Biochemist: How does a binder grip a patch of aromatic rings, prolines and glycine, with polar groups scattered among them? That is the problem posed by this HTH iclR-type domain-containing protein from a Chloroflexota bacterium.

The target, possibly one domain of the protein: MKTKKFENRIMAKLNEIAEIIRREGKISFGKLCVKAHIAPPTLYNYWRAMRDLFNDIDYEGGIFFVKQRGENHE

The starting minibinder, 76 residues long: EIVPKDELKELMKFMLEAIRYMIADPSVSESDIMDYISESLESFEDFIEYNGLEEELKELKNFFKKLEKMVKKAYS

Computed backbone of the complex, before any changes:
């Protein structure tokens, strides 16, 4: 019960961050921190978890963005 | 490869970016930004401790003082 509540809170935050990125199409690291109400080191840690969880989201050069399908993504 | 010191510098740049976005937002108050700065400093200090970057702590604190001055000037 305690573990499930903790996991639900973290997953809810990760989903919130992902939805912000999807809504924007692309968003800078700093602006995402503001919209998600988290510090940059916190977002850095969350991205490391997110990149394996959300296939449609990527990060390059300070920008989070939604990947385009129909091309090589490797 | 990415070293922890380079990661710290990049995170500081993102912190500045975040503050600039908040200053530009008419719905964000000075106190909201000061609270964010205070909370963020704790997160950065944790990053320094975990990565053994104590030599960078002085520069970090100076950077955060500059952020506070920038915010106060924007709302003066």
């Amino acid at each position: 019960m305690k573990t499930k509540k903790f996991e639900n809170r973290i997953m809810a935050k990760l989903n919130e961050i992902a939805e912000i990125i999807r809504r924007e199409g692309k968003i800078s690291f700093g602006k995402l921190c503001v919209k998600a109400h988290i510090a940059p080191p916190t977002l850095y840690n969350y991205w490391r978890a997110m990149r394996d969880l959300f296939n449609d989201i990527d990060y390059e050069g300070g920008i989070f963005f939604v990947k385009q399908r129909g091309e090589n993504h490797e | 490869e990415i070293v922890p010191k380079d990661e710290l510098k990049e995170l500081m740049k993102f912190m500045l970016e975040a503050i600039r976005y908040m200053i530009a937002d008419p719905s964000v108050s000075e106190s909201d930004i000061m609270d964010y700065i205070s909370e963020s400093l704790e997160s950065f200090e944790d990053f320094i401790e975990y990565n053994g970057l104590e030599e960078e702590l002085k520069e970090l604190k100076n950077f955060f003082k500059k952020l506070e001055k920038m915010v106060k000037k924007a709302y003066s």

Structural biologist: Mainly through two helices. The first runs across the target's Tyr44, Phe29, Gly30 and Val34, and both meet its Pro40 and Pro41. All structures and binding effects here are computed, so experiments might disagree.

Biochemist: What happens on changing the binder's Ala18 to Lys?

Structural biologist: That is predicted to impair binding greatly. Ala18, in the first helix, rests against target Gly30, while the lysine design has no reliable placement. Alanine facing glycine lets helices approach closely, probably leaving too little room for a long, charged side chain.

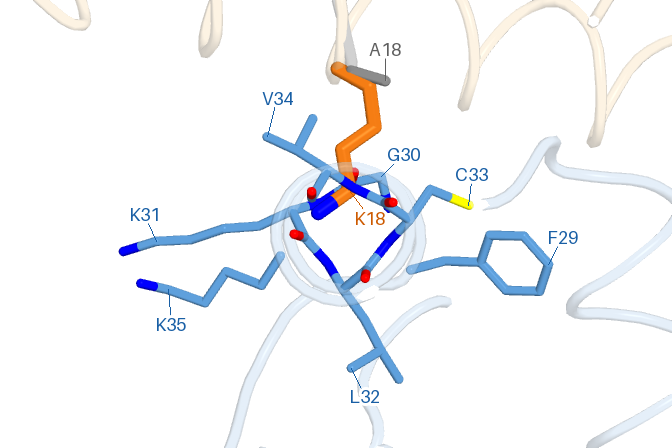
Ala18 to Lys, overlaid on the earlier pose near target Gly30, with the old side chain gray, the new one orange and target residues blue. Each close-up shows one of several predicted models, with close polar atoms joined by dashes; the text counts only contacts that most of the models share.

Biochemist: What about Leu11 to Ser, Phe14 to Trp, Glu17 to Asp and Tyr36 to Lys?

Structural biologist: Together they are predicted to impair binding severely. Originally, Leu11 and Phe14 cover target Phe29 and Pro40, Glu17 hydrogen-bonds to target Ser28 and the Gly30 backbone, and Tyr36 bonds to the target's Ile38 backbone. No convincing complex remains. Packing and polar pairing may both suffer, but no single replacement can be blamed.

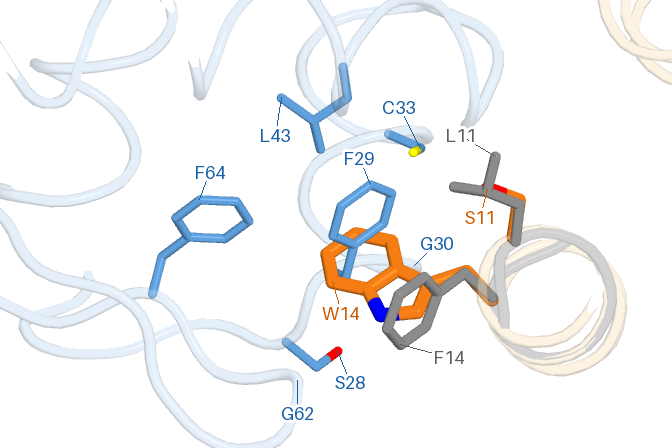
Phe14 to Trp and Leu11 to Ser, overlaid on the earlier pose near target Phe29 and Gly62.

Biochemist: And Tyr21 to Gln, Met22 to Glu, Tyr36 to Phe and Ser40 to Leu?

Structural biologist: This design is also predicted to impair binding greatly, and its position is uncertain. Tyr21 and Met22 had covered target Val34, which polar replacements may do poorly. Ser40, in the second helix, only grazed target Ala39 and Pro40, and leucine might crowd them.

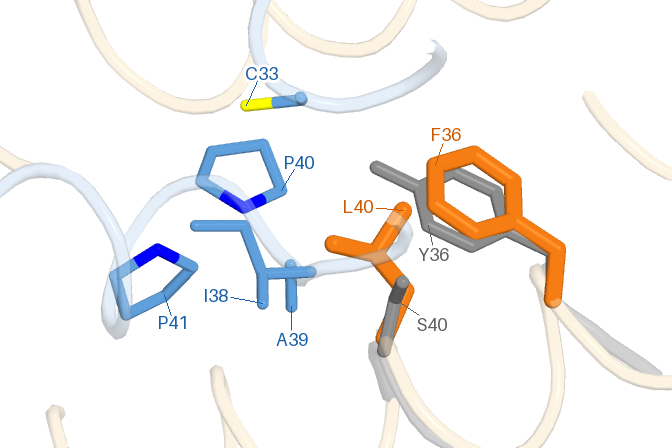
Tyr36 to Phe and Ser40 to Leu, overlaid on the earlier pose near target Ile38, Ala39 and Pro40.

Biochemist: How does Phe14 to Leu fare alone?

Structural biologist: It is predicted to impair binding sharply. Phenylalanine reaches target Phe29, Pro40 and Gly62, whereas leucine keeps only Phe29. The binder's Glu17 also loses its hydrogen bond to the Gly30 backbone. Hydrophobicity alone seems insufficient, and a flat ring may fit better than a branched chain.

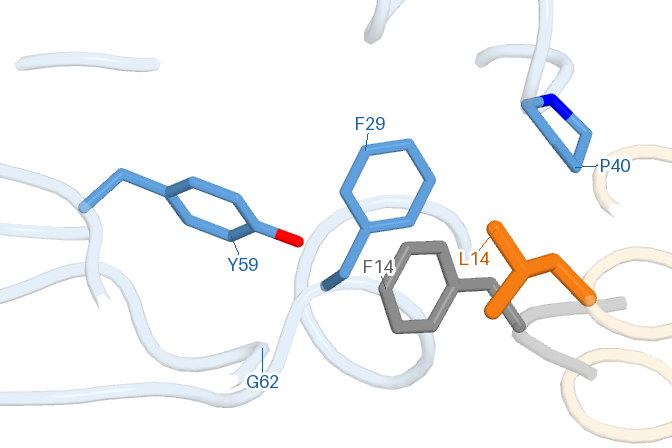
Phe14 to Leu beside target Phe29, Pro40 and Gly62.

Biochemist: Suppose the replacements are Glu7 to Ile, Glu10 to Asp, Phe14 to His and Glu17 to Arg.

Structural biologist: Predicted binding is about unchanged, so the starting design remains the incumbent. Ile7 still touches target Tyr44 but lacks glutamate's hydrogen bond to it, and His14 keeps only target Phe29. Asp10 gives up a faint touch on target Tyr59, and Arg17 loses the bonds to Ser28 and Gly30. The contacts don't explain why these losses are tolerated.

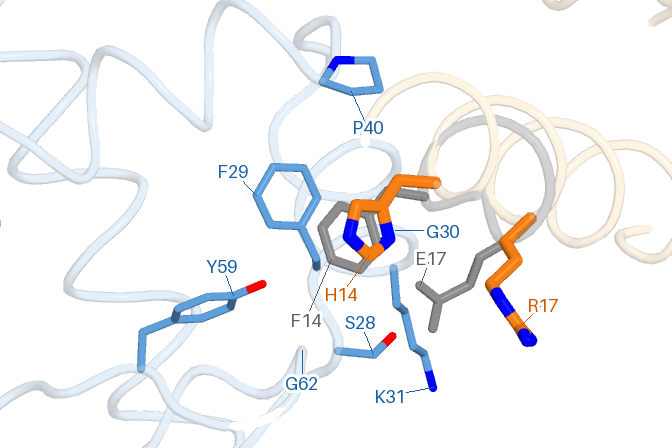
Phe14 to His and Glu17 to Arg beside target Ser28, Phe29 and Gly30.

Biochemist: What does Leu11 to Arg do?

Structural biologist: It is predicted to impair binding severely, leaving no dependable bound arrangement. Leu11 nestles among target Phe29, Pro40, Pro41 and Tyr44. Burying a charge among those rings would probably cost hydration with little in return.

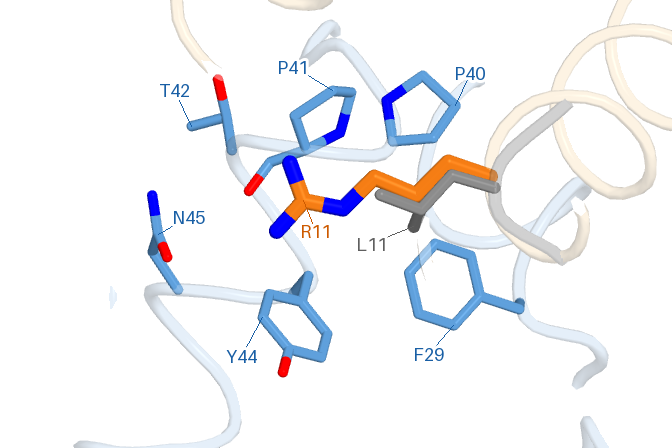
Leu11 to Arg, overlaid on the earlier pose near target Phe29, Pro40, Pro41 and Tyr44.

Biochemist: And Phe14 to His alone?

Structural biologist: That is predicted to improve binding, and this design becomes the incumbent. Histidine lies against target Phe29 and Pro40, giving up only Gly62. Unlike leucine, it preserves a flat ring, and a smaller, more polar one may suit this spot, though the contacts alone don't account for the gain.

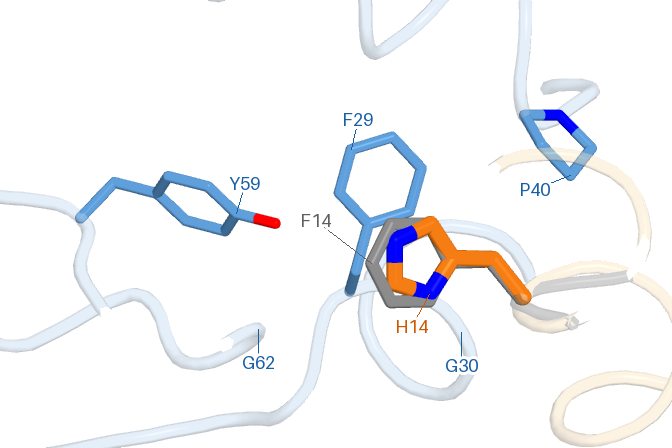
Phe14 to His beside target Phe29, Pro40 and Gly62.

Biochemist: With His14 carried forward, what about Ser43 to Ala?

Structural biologist: Binding is predicted to stay much the same, so the incumbent stands. In its second helix, Ser43 touches target Pro41 and hydrogen-bonds to Thr42. Alanine keeps just the proline contact. The bond may be worth little because water can satisfy the same groups.

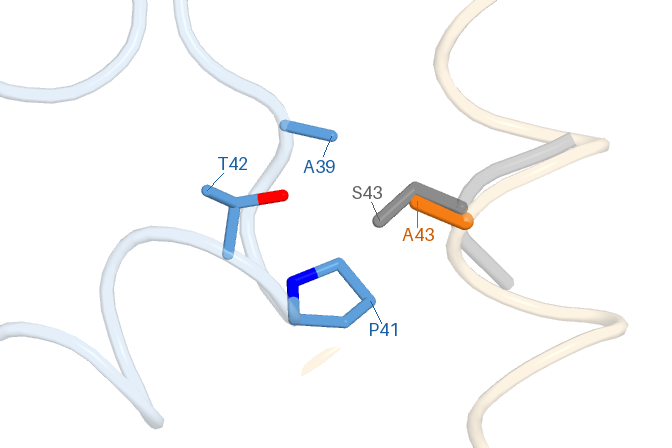
Ser43 to Ala beside target Pro41 and Thr42.

Biochemist: How about Tyr36 to Val?

Structural biologist: Valine is predicted to impair binding greatly, and the binder can't be placed with confidence. Tyrosine extends from the second helix to lie on target Ile38 and Ala39 and bond to the Ile38 backbone. Valine is probably too short to bridge that gap, and is less suited to a helix.

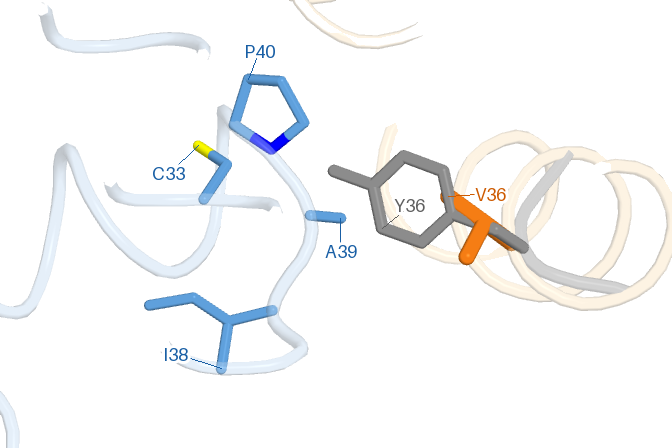
Tyr36 to Val, overlaid on the earlier pose near target Ile38 and Ala39.

Biochemist: What follows from Glu17 to Tyr?

Structural biologist: The replacement is predicted to impair binding. Glutamate's carboxylate can accept hydrogen bonds from both target Ser28 and the Gly30 backbone, while tyrosine finds no lasting contact. Its bulky ring presumably cannot reproduce that geometry.

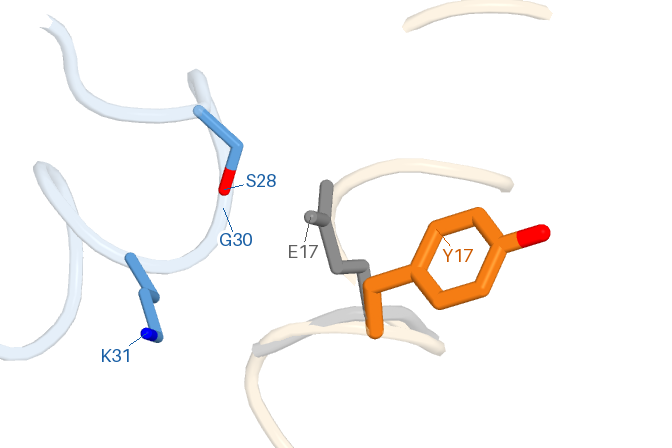
Glu17 to Tyr beside target Ser28 and Gly30.

Biochemist: Take Leu11 to Val, His14 to Phe, Glu17 to Pro and Phe44 to Gln.

Structural biologist: That set is predicted to impair binding severely, with no trustworthy pose. The binder's Leu11 and Phe44 both cover target Pro40 and Pro41, so smaller or polar replacements could expose them. Proline also removes Glu17's carboxylate and may distort the first helix. These effects can't be separated.

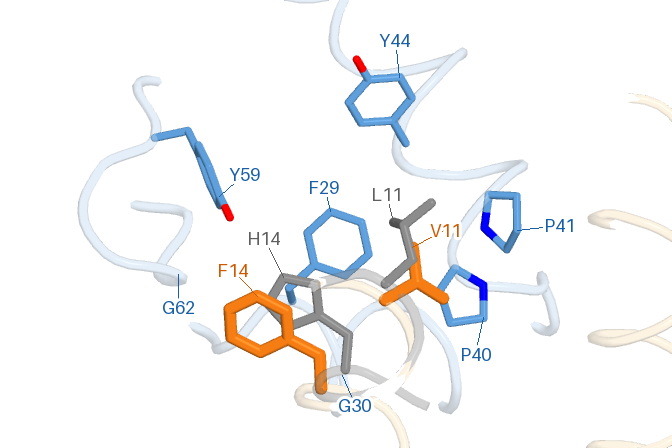
Leu11 to Val and His14 to Phe, overlaid on the earlier pose near target Phe29 and Pro40.

Biochemist: And Glu7 to Trp, Leu11 to Ile, Tyr21 to Trp and Phe44 to Tyr?

Structural biologist: These too are predicted to impair binding greatly. In the incumbent, Glu7 meets target Tyr44, Tyr21 meets target Lys31 and Val34, and Leu11 and Phe44 share the two prolines. The new design has ample hydrophobic surface yet no settled placement, suggesting that shape matters somewhere among these positions.

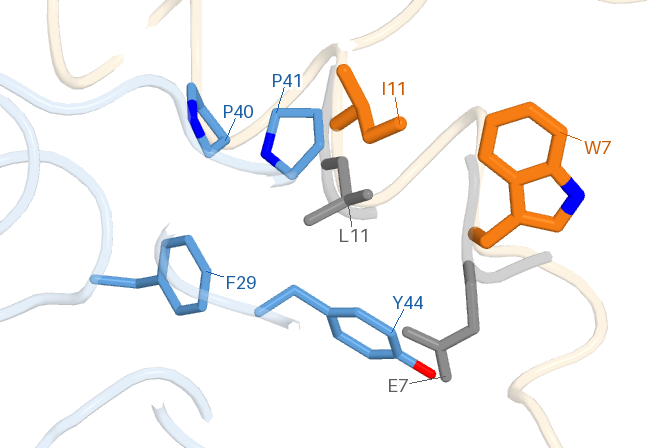
Leu11 to Ile and Glu7 to Trp, overlaid on the earlier pose near target Pro41 and Tyr44.

Biochemist: What of Leu11 to Tyr, Glu17 to Tyr, Met22 to Val and Ser43 to Asn?

Structural biologist: The combination is predicted to impair binding heavily, and its contacts are uncertain. Tyr17 was already unfavorable alone. In addition, Tyr11 might overfill leucine's space between target Phe29 and Tyr44, Val22 might fall short of target Val34, and Asn43 could crowd target Pro41.

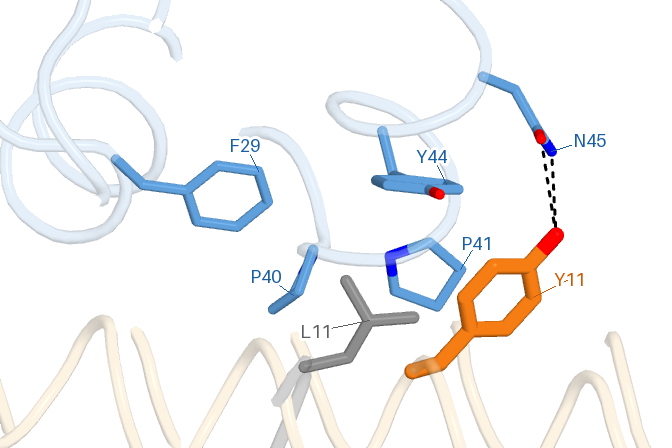
Leu11 to Tyr beside target Phe29, Pro40, Pro41 and Tyr44.

Biochemist: Consider Glu1 to Lys, Leu11 to Lys, Ala18 to Pro and Phe47 to Pro.

Structural biologist: This is predicted to impair binding severely, with no credible complex. Glu1, in a loop, had no stable contact, but Phe47 lay against target Pro41 and Tyr44. Each helix now carries a potentially disruptive proline, and Lys11 brings charge to a nonpolar patch. Any of those could contribute.

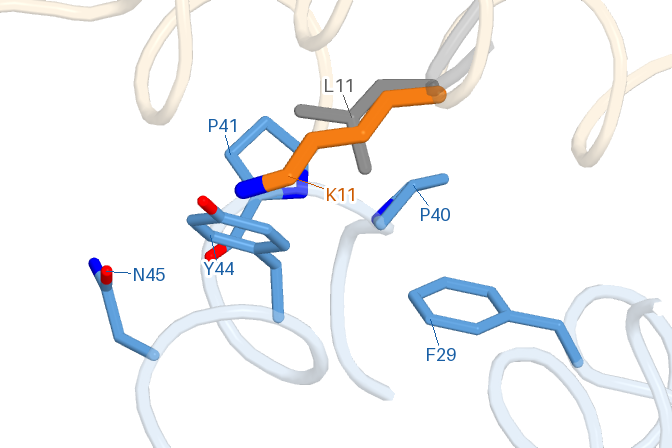
Leu11 to Lys, overlaid on the earlier pose near target Phe29, Pro41 and Tyr44.

Biochemist: What about Glu7 to Val, Tyr21 to Val, Glu39 to Lys and Ser43 to Ala?

Structural biologist: The design is predicted to improve binding, and all four replacements enter the incumbent. Val7 keeps target Tyr44, Val21 keeps Val34 but leaves Lys31, and Ala43 keeps Pro41 without the Thr42 bond. Binder position 39 has no persistent contact before or after. The contacts offer no clear explanation, though a less negative binder might be favorable. Ala43 made little difference alone, and the others aren't isolated.

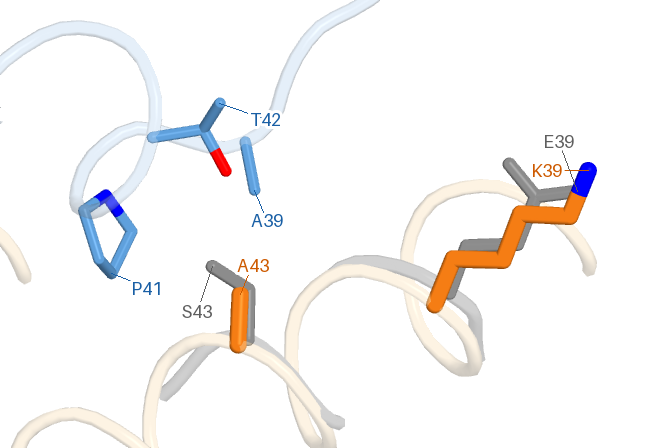
Ser43 to Ala and Glu39 to Lys beside target Ala39, Pro41 and Thr42.

Biochemist: On that incumbent, what does Tyr36 to Phe do?

Structural biologist: It is predicted to leave binding roughly unchanged, so tyrosine stays. Phenylalanine retains target Ala39 but loses both the packing and the hydrogen bond at Ile38, and the binder's His14 loses touch with target Pro40. Set beside the valine result, this suggests that the ring matters more than its hydroxyl.

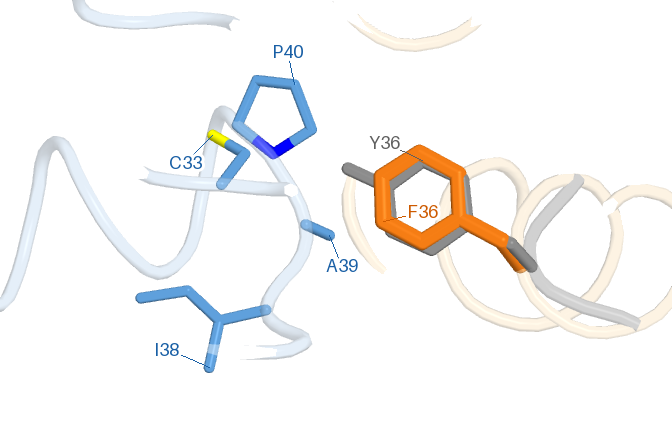
Tyr36 to Phe beside target Ile38, Ala39 and Pro40.

Biochemist: Which design is best overall?

Structural biologist: The one with Glu7 to Val, Phe14 to His, Tyr21 to Val, Glu39 to Lys and Ser43 to Ala. Together these are predicted to improve binding greatly over the start, with a confidently modelled interface.

Its sequence: EIVPKDVLKELMKHMLEAIRVMIADPSVSESDIMDYISKSLEAFEDFIEYNGLEEELKELKNFFKKLEKMVKKAYS

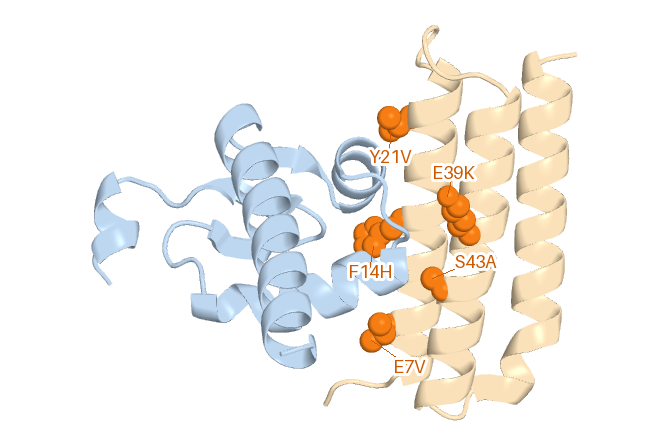
The final complex, with the target pale blue, the binder pale orange and side chains that differ from the start as orange spheres.

Biochemist: So what does this target want from a binder?

Structural biologist: The predictions favor a closely fitted nonpolar center, with the binder's Leu11 among target Phe29, Pro40, Pro41 and Tyr44, supported by its Met15, Phe44 and Phe47. Every design replacing Leu11 fares far worse, although only arginine appears alone. At binder position 14 they favor a flat ring, histidine over phenylalanine; at 18, a small residue facing target Gly30; and at 36, an aromatic ring over target Ala39.

Glu17 suits target Ser28 and the Gly30 backbone, although one combination tolerates its loss. Compact side chains can serve at binder positions 7, 21 and 43, with Val21 and Met22 covering target Val34. The predictions argue against arginine at 11, leucine at 14, tyrosine at 17, lysine at 18 and valine at 36, and, less directly, against proline within either contacting helix.